A glutamate on a helix of the DUF465 domain-containing protein sat against three consecutive residues of the starting nanobody's CDR2 loop. Around it lay a helical surface of further glutamates, exposed hydrophobic side chains and a pair of lysines.

Target sequence: MNDYINRYQRQYKNALKTYEKLEKVKAEIDFKLKSNPVCSHLHKDLRTVNLDIKITLNEIEHIESHIHQHES

Starting nanobody (VHH): EVQLVESGGGLVQPGGSLTLSCAASGSIKRFPRLAWYRQAPGKKRELVAEIRLRSYTKYMDSVKGRFTISRDNAKNSVYLQMNSLRAEDTAVYYCAATRFGSSDDEEVHWGQGTLVTVSS

A model of the two together, with the target as the first chain:
Amino acid sequence: MNDYINRYQRQYKNALKTYEKLEKVKAEIDFKLKSNPVCSHLHKDLRTVNLDIKITLNEIEHIESHIHQHES
Amino acid sequence: EVQLVESGGGLVQPGGSLTLSCAASGSIKRFPRLAWYRQAPGKKRELVAEIRLRSYTKYMDSVKGRFTISRDNAKNSVYLQMNSLRAEDTAVYYCAATRFGSSDDEEVHWGQGTLVTVSS
Repeated sequence: MNDYINRYQRQYKNALKTYEKLEKVKAEIDFKLKSNPVCSHLHKDLRTVNLDIKITLNEIEHIESHIHQHES
Repeated sequence: EVQLVESGGGLVQPGGSLTLSCAASGSIKRFPRLAWYRQAPGKKRELVAEIRLRSYTKYMDSVKGRFTISRDNAKNSVYLQMNSLRAEDTAVYYCAATRFGSSDDEEVHWGQGTLVTVSS
């Protein structure tokens, strides 16, 4: 039982770190797009990082549901 | 460092409603846990409600169905909608934001509090 929660807590910390890094990358792309709004490479990078954010947020949601159910 | 400022407290009649707001000086996307606590005179500070990054919420039993916590990442704000207020809800309400620091230690940031008084 403790191993189950410890694994989810570790996954949670890692997923949150990944999410924070991805949001920083997105902010950099958004900033660059302000001065280069038609750059196809920046738009491709934005689509990629937005997908990675969505995947990471879905992972976080899954982890949070398990942490909540176990600790309730 | 994030700063949290609560507002919306005041005097309200029993059965009334009040919305508390907590404005953060920075991005709340970095805080996987946002919460409201309260402390009445002579009592310990107690968790009222918490909200996780992805919609998971938790409430103390006495406020379930009456209070609703929400977060607005775009406005960097946390809210507590309080309905059907009772005298026992009288307290100073505190906003709290929690994240893991660079060393994986929990960091908890507190606001200064806002007073809610429920009285005839």

All structures and binding changes described here were computed, and none was measured. Numbering is sequential along each chain and follows no antibody scheme. Each variant carried swaps in the binder and was compared with the incumbent, the best design up to that point.

## R30K+R54L+D104Q

Binder Arg54, in CDR2, lay across target Leu57, Ile60, Glu61 and Glu64, forming a salt bridge with Glu61. Binder Asp104 paired with target Lys17, while binder Arg30 only grazed target Glu20. Following R30K+R54L+D104Q, the complex was predicted to be less stable. No reliable pose emerged. Removing two salt bridges was a plausible cause, though no single swap could be blamed.

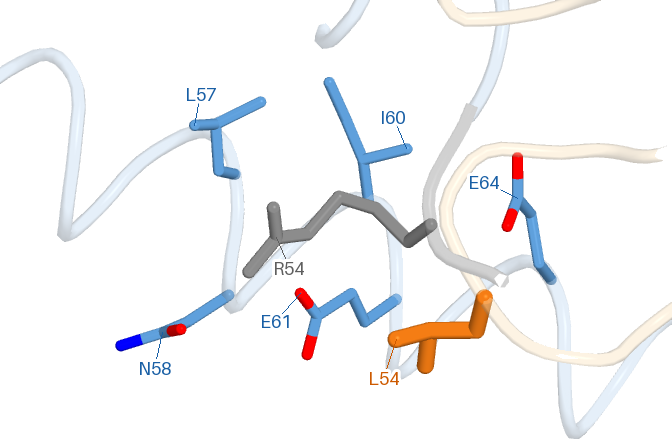
R54L beside target Leu57, Ile60, Glu61 and Glu64, with the old side chain gray, the new one orange and target residues blue. In every panel, a dashed line is a polar contact in that particular model; the description keeps to bonds found in a majority of the models.

## R52W+T57Y

In CDR2, Arg52 hydrogen-bonded to target Tyr12 and rested against Glu64, and Thr57 brushed target His68. According to the structural model, R52W+T57Y decreased binding. The variant could not be placed with confidence. A rigid tryptophan may have been unable to reproduce arginine's polar contact, but the tyrosine could also have contributed.

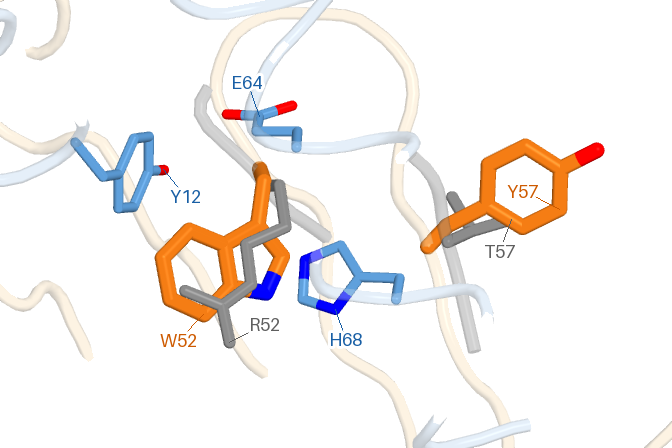
R52W+T57Y with target Tyr12, Glu64 and His68.

## R54L+D104Q

This variant kept binder Arg30 but again replaced Arg54 and Asp104, the partners of target Glu61 and Lys17. With R54L+D104Q, the modelled binder appeared to hold the target less tightly. Its pose was uncertain. These two charge-removing swaps were thus unfavorable even without R30K, and the starting design remained the incumbent.

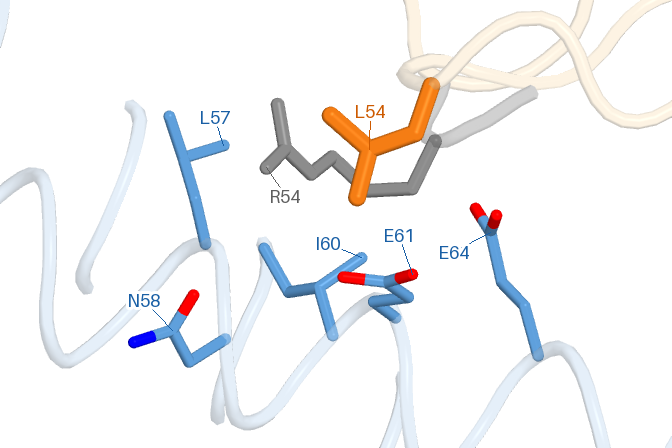
R54L with target Leu57, Asn58, Ile60, Glu61 and Glu64.

## S55G

Binder Ser55, in CDR2, made no lasting contact with the target. For the S55G variant, predicted affinity improved, and it became the incumbent. Gly55 only skimmed target Glu64, too little to explain the gain. Glycine allows backbone angles that other residues disfavor, so it may have helped the loop settle against the helix.

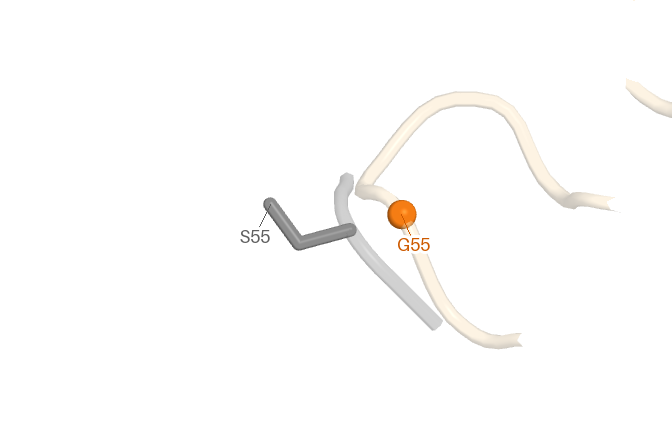
S55G, with no target residue near enough to be drawn.

## P32G+E50I+R54K

Here P32G+E50I+R54K was examined. Binder Pro32, in CDR1, touched target Leu16, binder Glu50 lay near the like-charged target Glu71, and Arg54 bridged to target Glu61. Predicted binding was diminished, and the swaps were dropped.

Gly32 traded the Leu16 contact for a backbone hydrogen bond to target Tyr12. Lys54 still lay along the helix but lost the salt bridge and the contact with target Leu57, suggesting that positive charge alone did not replace arginine. These losses may have outweighed any relief from neutralizing position 50.

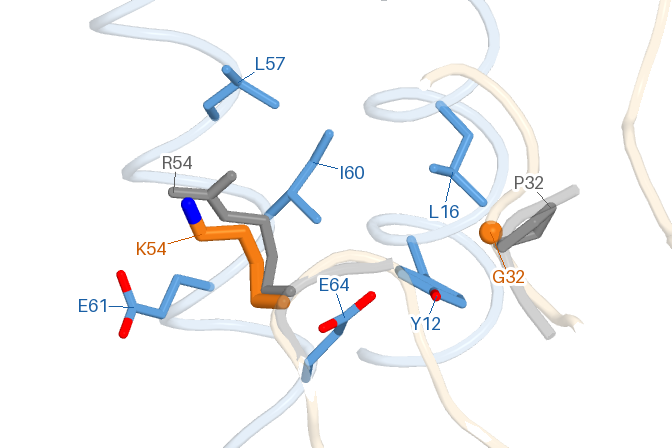
R54K and P32G with target Tyr12, Leu16, Leu57, Glu61 and Glu64.

## P32W+E50N

Binder Pro32, against target Leu16, and binder Glu50, near target Glu71, were replaced again. Following P32W+E50N, the computed complex was more stable, and both swaps joined S55G in the incumbent.

Trp32 reached target Tyr12 as well as Leu16, while Asn50 made no persistent contact. Binder Arg52 also settled against Tyr12, and binder Arg30 met target Glu23, though near the like-charged Lys24. Either broader packing or the removal of an acid facing another acid could have accounted for the gain.

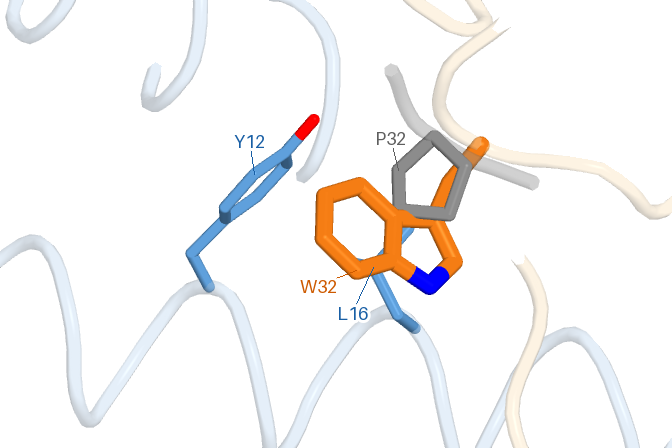
P32W with target Tyr12 and Leu16.

## R30S+W32A+F100I

Binder Arg30 now bridged to target Glu20 while sitting near Lys24, and Trp32 covered target Tyr12 and Leu16. In CDR3, Phe100 lay on target Lys13, Leu16 and Lys17. According to the structural model, R30S+W32A+F100I increased binding, and all three swaps were carried forward.

Ser30 fitted against target Tyr19 and Glu20, Ala32 kept only Leu16, and Ile100 retained phenylalanine's partners. Binder Arg99 took up a salt bridge with Glu20, and new hydrogen bonds linked binder Tyr56 to target Glu61 and binder Asp104 to target Lys13. Smaller side chains may have let the loops seat better, although their separate contributions were unresolved.

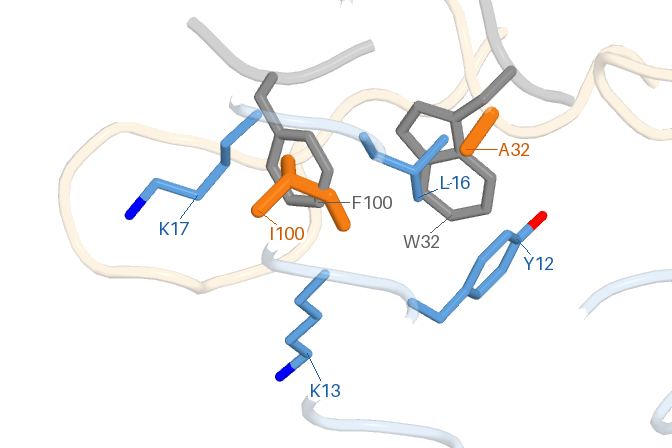
F100I and W32A with target Tyr12, Lys13, Leu16 and Lys17.

## R54L+Y56Q

Binder Arg54 and Tyr56 both made polar contacts with target Glu61, and together they covered the helix from Leu57 to His68. With R54L+Y56Q, the binder was predicted to bind far less tightly. No dependable pose was found. Leucine cannot form a salt bridge and glutamine lacks tyrosine's broad ring, so both swaps could have loosened CDR2.

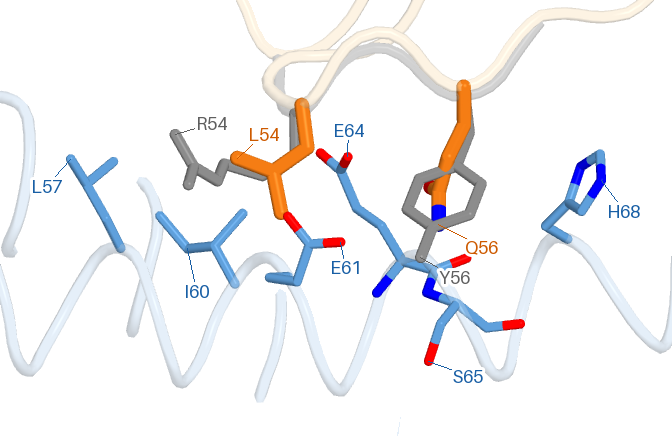
R54L+Y56Q laid onto the incumbent's pose, with target Leu57, Glu61, Glu64 and His68.

## R52T+L53G+Y56F

Binder Arg52 linked target Tyr12, Glu64 and Glu71, Leu53 leaned on target Tyr19, and Tyr56 hydrogen-bonded to target Glu61. For the R52T+L53G+Y56F variant, computed affinity declined sharply. Its contacts could not be assigned. Stripping a charge, a hydrophobic side chain and a hydroxyl from one loop probably removed too much at once.

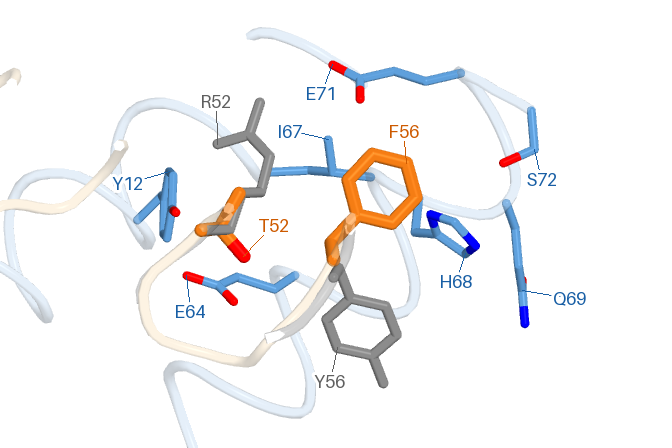
Y56F and R52T laid onto the incumbent's pose, with target Tyr12, Glu64, His68 and Glu71.

## R54E

Here R54E was examined alone, reversing the charge of the binder residue that lay against target Glu61 and Glu64. Predicted binding was greatly diminished by it. The model gave no trustworthy pose. The likely reason was that a salt bridge had given way to repulsion from both glutamates.

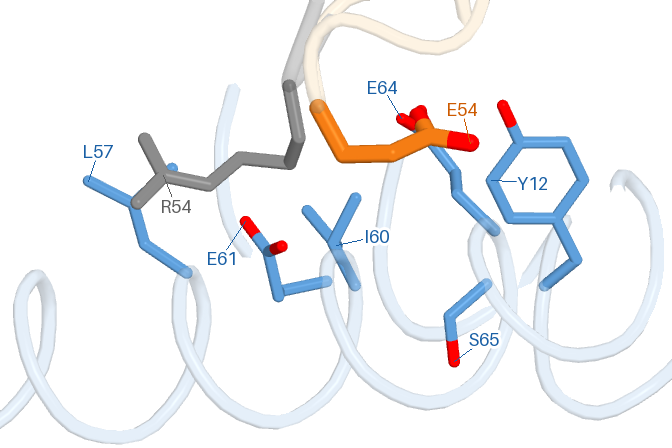
R54E laid onto the incumbent's pose, with target Leu57, Ile60, Glu61 and Glu64.

## A32V+R54V+K58H

Binder Ala32 touched target Leu16, Arg54 paired with target Glu61, and Lys58 rested against target Glu71. Following A32V+R54V+K58H, the modelled complex was much less stable. Its geometry was unresolved. Short, neutral valine lacks both the reach and the charge of Arg54, which fitted the earlier losses there, but the other swaps may have shared the blame.

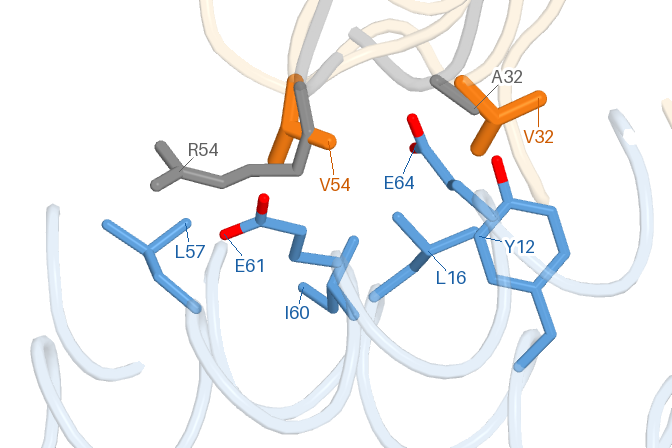
R54V and A32V with target Tyr12, Leu16, Ile60, Glu61 and Glu64.

## K29D+S102Y

In CDR1, Lys29 formed a salt bridge with target Glu23, while in CDR3, Ser102 just reached target Lys17. According to the structural model, K29D+S102Y decreased binding substantially. Asp29 placed a negative charge beside Glu23, and binder Tyr56 lost its hydrogen bond to target Glu61, as did Lys58 its contact with target Glu71. Tyr102 remained marginal, making the charge reversal the likelier cause.

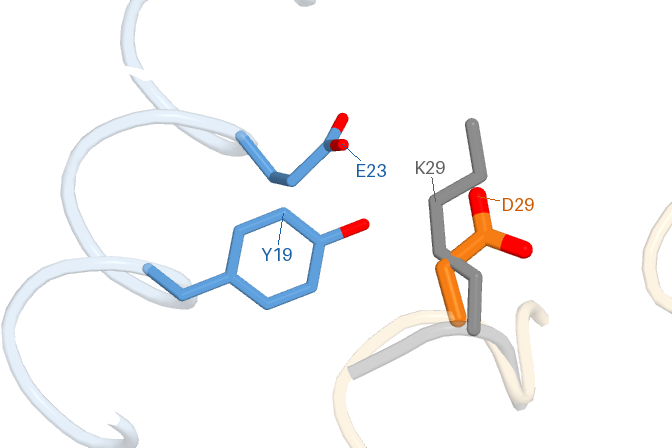
K29D with target Tyr19 and Glu23.

## K29Y+S30W+R54N

Binder Lys29 and Arg54 paired with target Glu23 and Glu61, and Ser30 nestled against target Tyr19 and Glu20. With K29Y+S30W+R54N, the binder appeared in the prediction to bind much less tightly. It had no well-defined placement. Two positive partners for the target's acids were gone, and tryptophan may have crowded the space that serine had occupied.

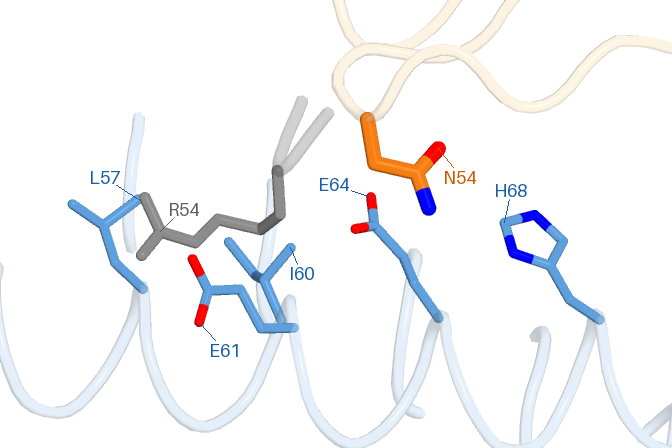
R54N with target Leu57, Ile60, Glu61, Glu64 and His68.

## R52I+K58N

Binder Arg52 and Lys58 both met target Glu71, the arginine through a salt bridge. For the R52I+K58N variant, expected affinity fell steeply. No pose was secure enough to interpret, but the swaps presumably left Glu71 without either positive neighbor. Isoleucine's side chain also offered no hydrogen bond to target Tyr12.

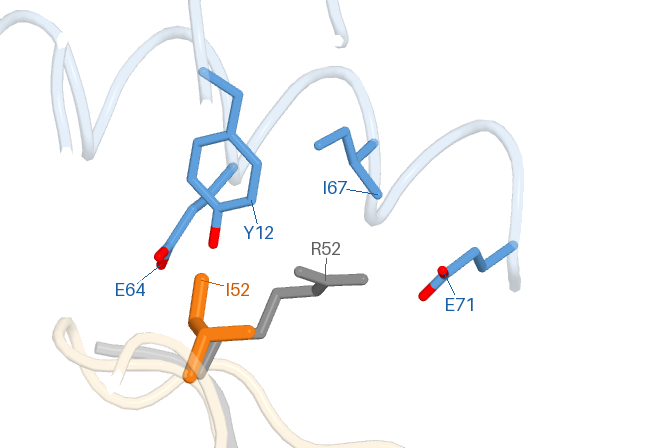
R52I laid onto the incumbent's pose, with target Tyr12, Glu64, Ile67 and Glu71.

## R52T

Here R52T was examined by itself, at the binder position that spanned target Tyr12, Glu64 and Glu71. Computed binding was strongly diminished. Although the new contacts were uncertain, this variant isolated the importance of Arg52. Threonine can form hydrogen bonds, but it is uncharged and was probably too short to reach the same partners.

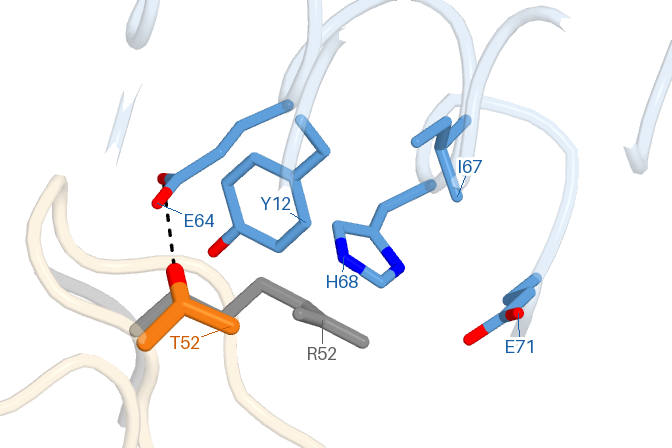
R52T with target Tyr12, Glu64, Ile67, His68 and Glu71.

## I100E

Binder Ile100 sat against target Leu16 and the nearby Lys13 and Lys17. Following I100E, the complex was predicted to be far less stable. The binder shifted, leaving Glu100 scarcely in contact with Leu16, and binder Lys29, Ser30 and Tyr56 each lost an interaction. Despite the two lysines, glutamate formed no salt bridge. This spot probably acted as a hydrophobic patch, built from leucine and the lysines' hydrocarbon stems.

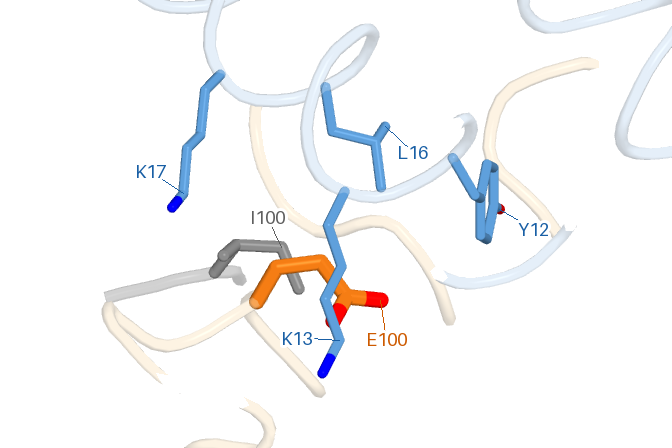
I100E with target Tyr12, Lys13, Leu16 and Lys17.

## The resulting design

The best design was the incumbent established by R30S+W32A+F100I. It differed from the start by R30S+P32A+E50N+S55G+F100I and was predicted to bind far better, with a confidently modelled interface.

Final sequence: EVQLVESGGGLVQPGGSLTLSCAASGSIKSFARLAWYRQAPGKKRELVANIRLRGYTKYMDSVKGRFTISRDNAKNSVYLQMNSLRAEDTAVYYCAATRIGSSDDEEVHWGQGTLVTVSS

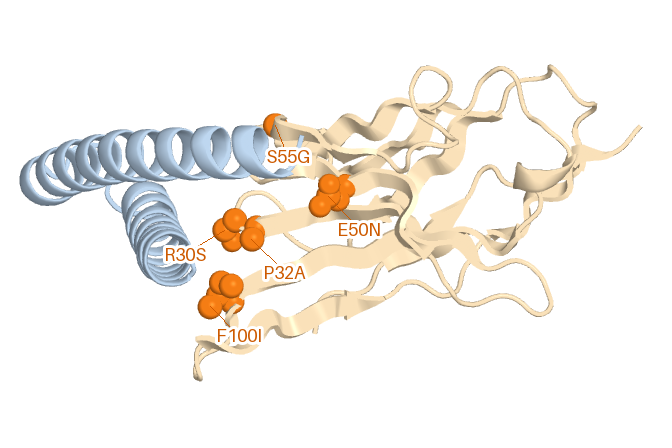
The final complex, with the target pale blue, the binder pale orange and the side chains that differ from the start as orange spheres.

## What the target wants

The predictions favored positive binder side chains facing the target's glutamates. Arg54, at target Glu61 and Glu64, and Arg52, between target Tyr12 and Glu71, had the clearest support, since a single swap at either caused a large loss. Binder Lys29, Lys58 and Arg99 met target Glu23, Glu71 and Glu20, while binder Asp104 supplied the opposite charge for target Lys17.

Nonpolar packing completed the interface, with binder Ile100 on target Leu16, Leu53 on target Tyr19, and the ring of Tyr56 along the helix toward target His68. Glycine was favored over serine at binder position 55. Small residues at 30 and 32 and a neutral one at 50 suited the best design, though they arrived in combinations, and tryptophan at 32 also featured in a gain.

The predictions argued against shortening or neutralizing either CDR2 arginine, and against acids at binder positions 54, 100 and probably 29.